Scientist: The target is CopC, a periplasmic copper homeostasis protein from Alphaproteobacteria: MRRVFVSAAAALLVVAGAANAHPKLVSATPATNATVAKPARVTLRFSEKLMPKFSGADLMMTGMNGMKHAPMKVASAATVAPDGRTLVITPKSPLGAGTYSVAWHVVSADTHRITGNHAFAVK

The starting nanobody, numbered sequentially along its chain, is: QVQLVESGGGLVQAGGSLRLSCAASGRTSSLKLVGWFRQAQGKEREFVATILLKLGLTYYTNSVKGRFTISRDDATNTVYLQMNSLKPEDTAIYYCAAPKKLGGLNPDEAGDYAYWGQGTQVTVSS

The two are predicted to dock like this:
């Protein structure tokens, strides 16, 4: 008598829905709350492909000389990189020493919209 | 597969208004974005407006901002283009279109759209 027991494969279906629920920020340069010298750009990589025309960001300076101040907009451009997943924020001029925040919004190809902030410092 | 049919075109005097309709049929549950394009005689097809249906997000070419409004009626699978303050330069055949997928889509690029209606003529007289 042979026992046949190939029946318990149903549990794998539960995971697929969670993987596609919302786009997530996967990595950033500069890293969150990092202090870096002379960054040429900020990059934000997401878990899903983005729709460029519905995605963007503002770069804000939030402090200087060790003191916080009201957010001040810094001239920059935001574009989606050729990989379709990375939002690139390029300052129009080199960033001075201080603290910064990127206020971003993205729309994924699955029509999910999320927003967030990404903080870093320049030395 | 999605079929799109435009209606509501016609002749109107400058300063007037028209409302175009884009009725969708077929596998409309997969329809996520509708764009409007127009083609004037002797010119290339140009982007007018788009709507992302789930989120209601809209995007317009600069020459129509403030005059045209894109909207939807989910109950009838219909997208509208309300065209106000019409100018002779708005004279064109107007097309609605939908893409197969949104990944990598540029909503203002006609080549990224797979499904097209037959078009409706809009003529604005001076």

Colleague: All the structures and binding outcomes here are computed rather than measured.

Scientist: Do L52→F and L57→I, together in CDR2, make the nanobody a weaker binder?

Colleague: Yes, much weaker, by prediction. In the parent sequence, L52 rests against the target's M51 and T111, and L57 against its F54. The mutant has no reliable pose, so neither substitution can be singled out. Both are dropped.

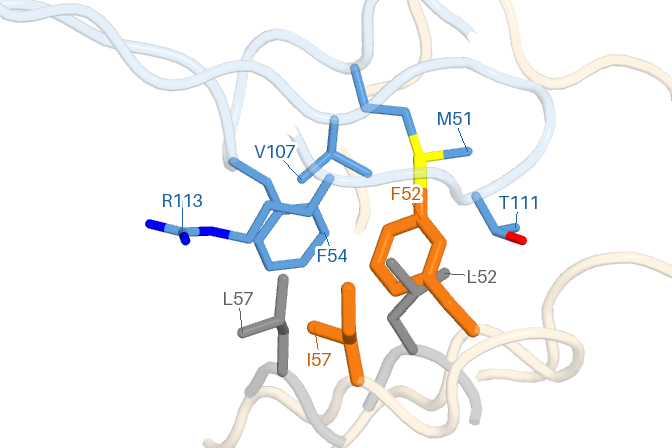
L52→F and L57→I near target M51, F54, V107, T111 and R113, with old side chains gray, new ones orange and target residues blue. The close-ups each come from a single predicted structure, whose polar contacts are dashed; the discussion ignores those that don't recur across predictions.

Scientist: Would K54→Y in CDR2 with P107→Y in CDR3 tighten or loosen the grip?

Colleague: Neither, the predictions suggest. Y54 only grazes target T111, which K54 lies against, while position 107 trades target K53 for M51. Binder L55 and L102 pick up target R113 and D110, respectively. Gains and losses may cancel, and the parent sequence stays.

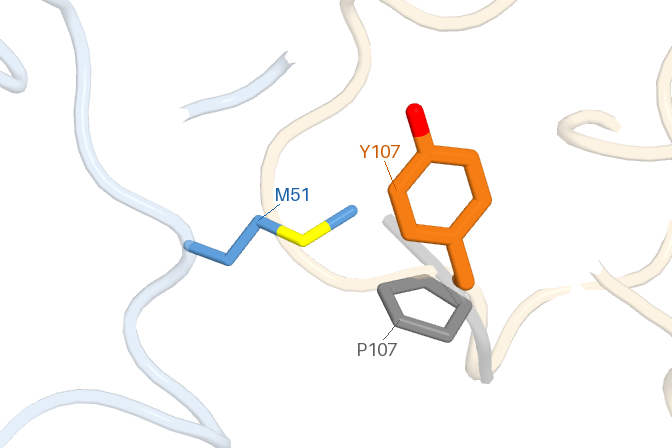
P107→Y near target M51, with the old binder laid onto the new pose.

Scientist: Will L52→Y alone let the binder engage more strongly?

Colleague: No, it is predicted to engage far less strongly, with no dependable pose. I infer that an aromatic ring fits poorly where leucine meets target M51 and T111. L52 stays.

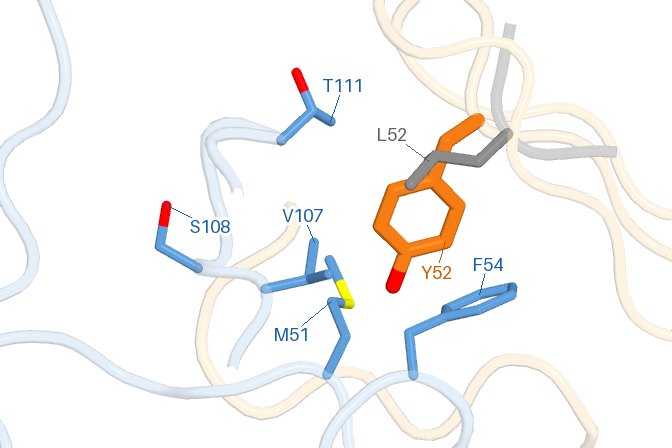
L52→Y near target M51, F54, V107, S108 and T111.

Scientist: I wonder whether Y59→R in CDR2 weakens binding.

Colleague: It is predicted to be stronger, in fact. Like tyrosine, arginine lies against target K53 and F54, but it adds a hydrogen bond to the K53 backbone. Binder L33 also reaches F54. These gains apparently outweigh putting two positive charges close together. R59 joins the parent sequence.

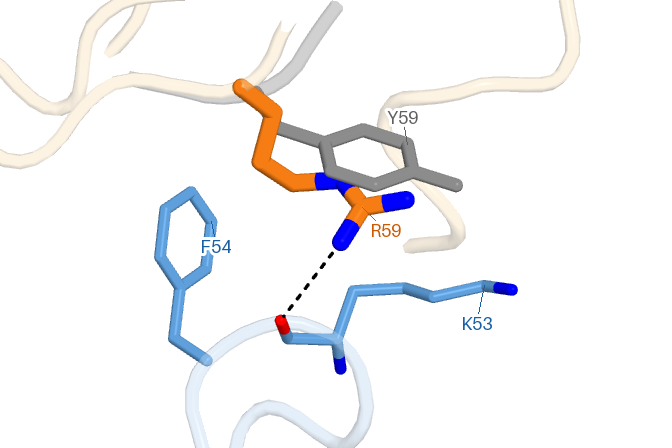
Y59→R beside target K53 and F54.

Scientist: Does L57→Y tighten the hold or loosen it?

Colleague: It loosens the modelled hold. Tyrosine keeps target F54, reaches V107 and R113, and hydrogen-bonds to R113, while binder K32 meets target T111. But R59 loses its backbone hydrogen bond, which may cost more than the new contacts bring. L57 remains.

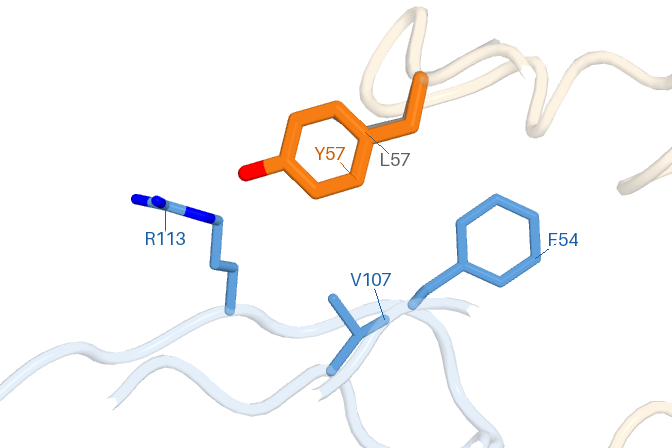
L57→Y near target F54, V107 and R113.

Scientist: Will L52→I, plus G104→D in CDR3, give stronger engagement?

Colleague: Yes, stronger in the prediction. Isoleucine touches target M51, F54 and T111, as leucine does in the current parent sequence. G104 has no lasting contact, whereas aspartate forms a salt bridge with target K49. Binder L33 loses F54. The bridge is a plausible cause, but the substitutions come as a pair, and both are carried forward.

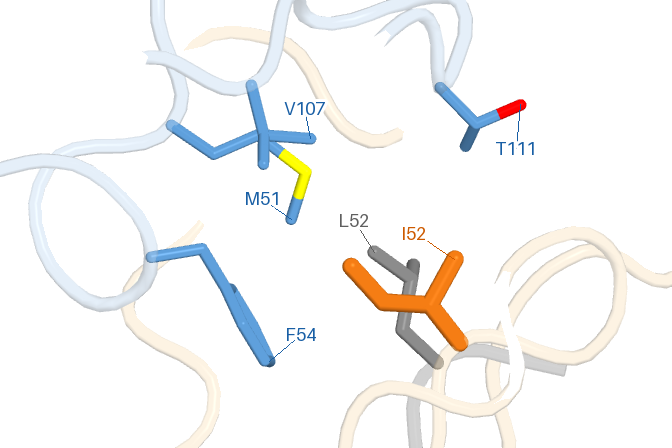
L52→I among target M51, F54, V107 and T111.

Scientist: Is the binder weaker with I52→D and, in CDR3, L105→I?

Colleague: Yes, far weaker as computed, and no convincing pose emerges. Aspartate would put a charge against the largely nonpolar patch of target M51, F54 and T111, while L105 only brushes target M51 and P52. I suspect the aspartate, though this mutant cannot separate them. Neither is kept.

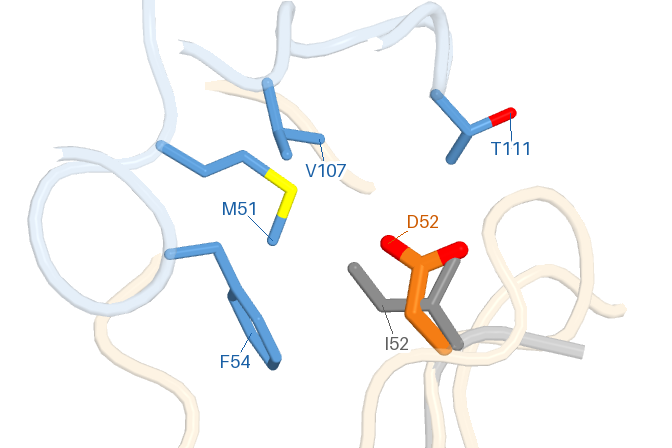
I52→D near target M51, F54, V107 and T111, with the mutant laid onto the earlier pose.

Scientist: Would L55→F in CDR2 tighten or loosen the grip?

Colleague: Loosen it greatly, according to the model. L55 sits against V107 and T111, both in target strands, and with phenylalanine no trustworthy pose is found. The rigid ring may not fit there, so leucine stays.

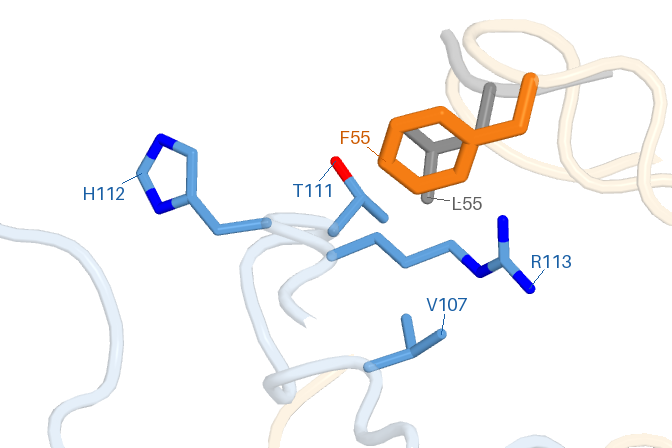
L55→F near target V107, T111, H112 and R113.

Scientist: Will K54→Y, now by itself, let the binder engage more strongly?

Colleague: No, predicted engagement is far weaker. In this parent sequence, K54 hydrogen-bonds to target H112. Tyrosine makes no lasting contact, although binder L55 gains target R113. The earlier mutant with Y54 also carries Y107 and comes from a parent sequence without that bond, which may explain its milder outcome. K54 is retained.

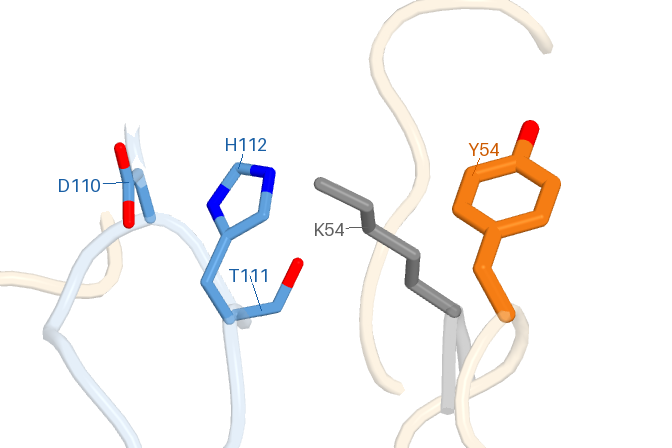
K54→Y near target D110, T111 and H112.

Scientist: Can you tell me whether L57→D with R59→Y makes a weaker binder?

Colleague: Yes, a weaker one is expected. D57 keeps target F54 and forms a salt bridge with R113, which binder L55 also reaches. Y59 still lies against target K53 and F54 and hydrogen-bonds to K53, but R59's backbone bond is gone. Binder L102 also loses target M51 and A109. The new bridge seemingly cannot cover those losses, and both substitutions are dropped.

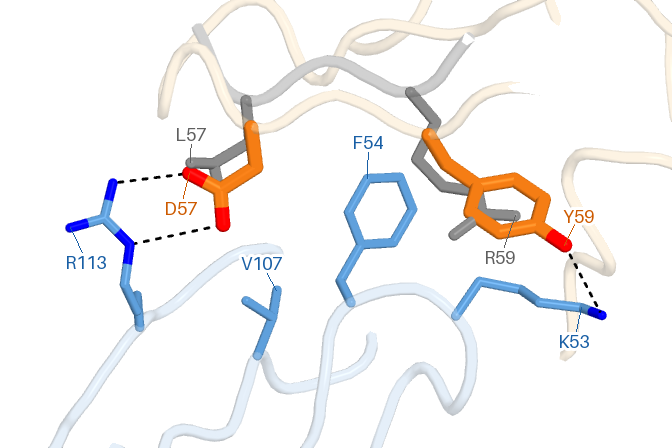
R59→Y and L57→D near target K53, F54, V107 and R113.

Scientist: Would G103→I in CDR3 make the grip tighter or looser?

Colleague: Tighter, by prediction. Glycine hardly reaches A109, in a target loop, whereas isoleucine settles against it. A nonpolar side chain probably helps by covering alanine's methyl group. I103 enters the parent sequence.

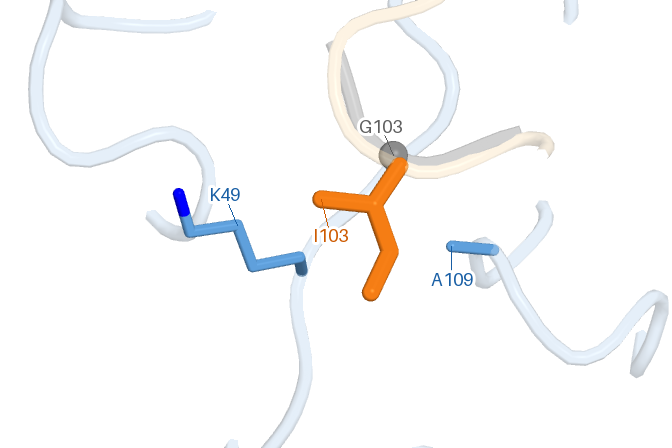
G103→I near target K49 and A109.

Scientist: Will D108→E in CDR3 strengthen engagement?

Colleague: No, computed binding is about as strong. Both acids form a salt bridge with target K53, and the longer glutamate also lies along it. Charge seems to matter more than length, and D108 stays.

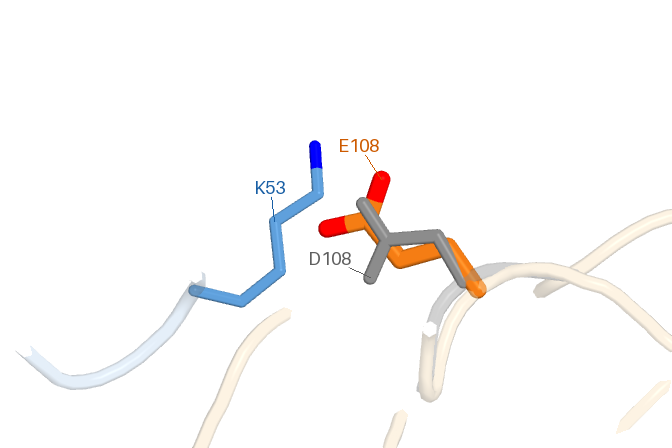
D108→E beside target K53.

Scientist: I wonder if L102→Y in CDR3 weakens the binder.

Colleague: Yes, the predicted weakening is large. Leucine nestles against target M51 and A109, while the tyrosine mutant has no credible pose. Its ring may be too bulky or its hydroxyl too polar for that spot. We keep L102.

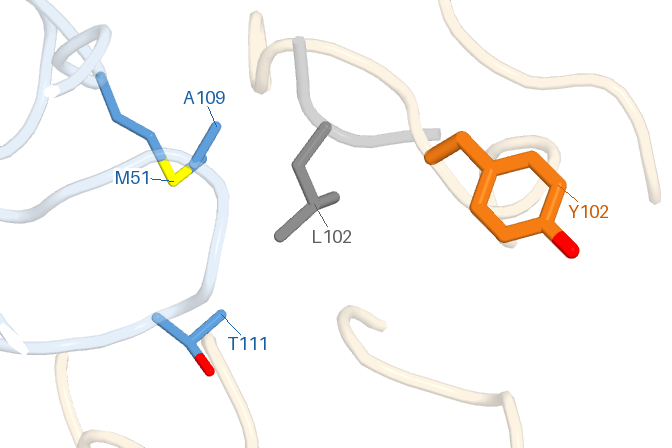
L102→Y near target M51, A109 and T111, with the mutant laid onto the earlier pose.

Scientist: Does D104→W tighten or loosen the grip?

Colleague: It loosens the predicted grip sharply. Tryptophan gives up the salt bridge with target K49 and leans on target P82 and G84 instead. That supports the value of an acid here, though the added bulk could also hurt. D104 remains.

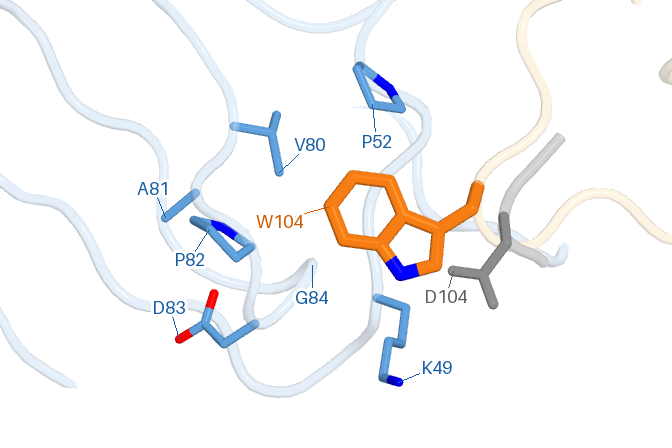
D104→W near target K49, P52 and V80 through G84.

Scientist: Will I52→F let the binder engage more strongly?

Colleague: No, far less strongly in the model. Phenylalanine keeps target M51, F54 and T111 and adds V107, but binder K54 loses its hydrogen bond to target H112. Perhaps the ring displaces CDR2, which would fit the poor showing of the other mutants with aromatics here. I52 stays.

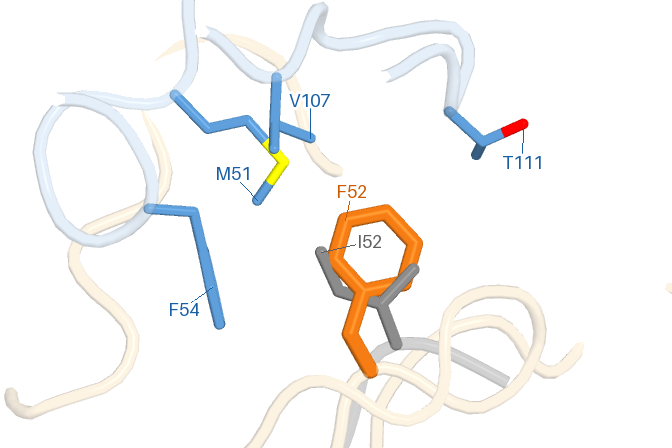
I52→F among target M51, F54, V107 and T111.

Scientist: Does L55→Y make for a weaker binder?

Colleague: Yes, a much weaker one is predicted. Tyrosine leaves target V107 and T111 for H112 and R113, hydrogen-bonding to the R113 backbone. Meanwhile binder K54 loses its bond to H112, and L102 loses target M51. As with phenylalanine, a ring seems unable to take leucine's place, so L55 is kept.

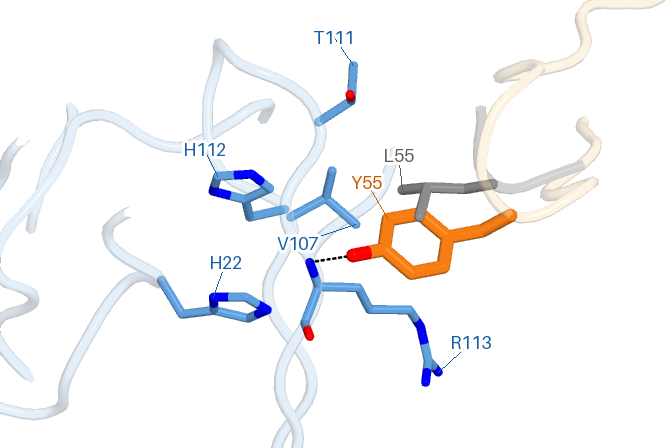
L55→Y near target H22, V107, T111, H112 and R113.

Scientist: Which design is best overall?

Colleague: The one carrying L52→I, Y59→R, G103→I and G104→D. It is predicted to bind far better than the start, with moderate confidence in the modelled interface: QVQLVESGGGLVQAGGSLRLSCAASGRTSSLKLVGWFRQAQGKEREFVATIILKLGLTRYTNSVKGRFTISRDDATNTVYLQMNSLKPEDTAIYYCAAPKKLIDLNPDEAGDYAYWGQGTQVTVSS

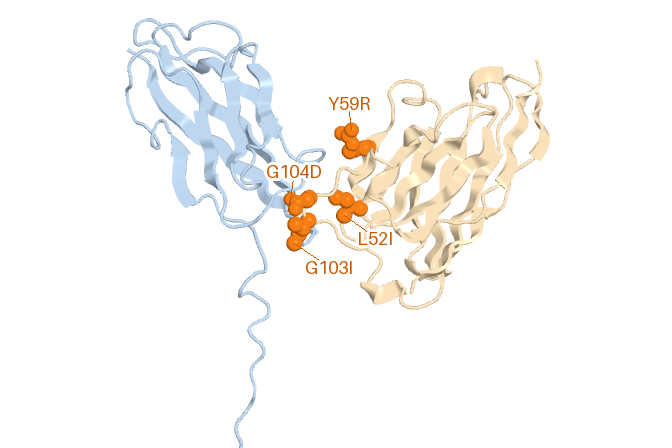
The whole final complex, with the target pale blue, the binder pale orange and side chains that differ from the start as orange spheres.

Scientist: So what does this target want from a binder?

Colleague: The predictions favor aliphatic side chains over its largely nonpolar patch. In CDR2, that means I52 against target M51, F54 and T111, L55 against V107 and T111, and L57 against F54. In CDR3, L102 covers target M51 and A109, I103 adds to the cover on A109, and P107 rests on K53 and F54.

Around that patch, they favor specific polar partners: binder D104 for target K49, either acid at binder position 108 for target K53, binder R59 for the K53 backbone, and binder K54 for target H112.

They argue against aromatic rings at binder positions 52, 55 and 102, tyrosine at 57 or by itself at 54, tryptophan at 104, and probably a charge at 52. New contacts, including those to target R113, do not improve predicted binding in the mutants that give up established hydrogen bonds or packing.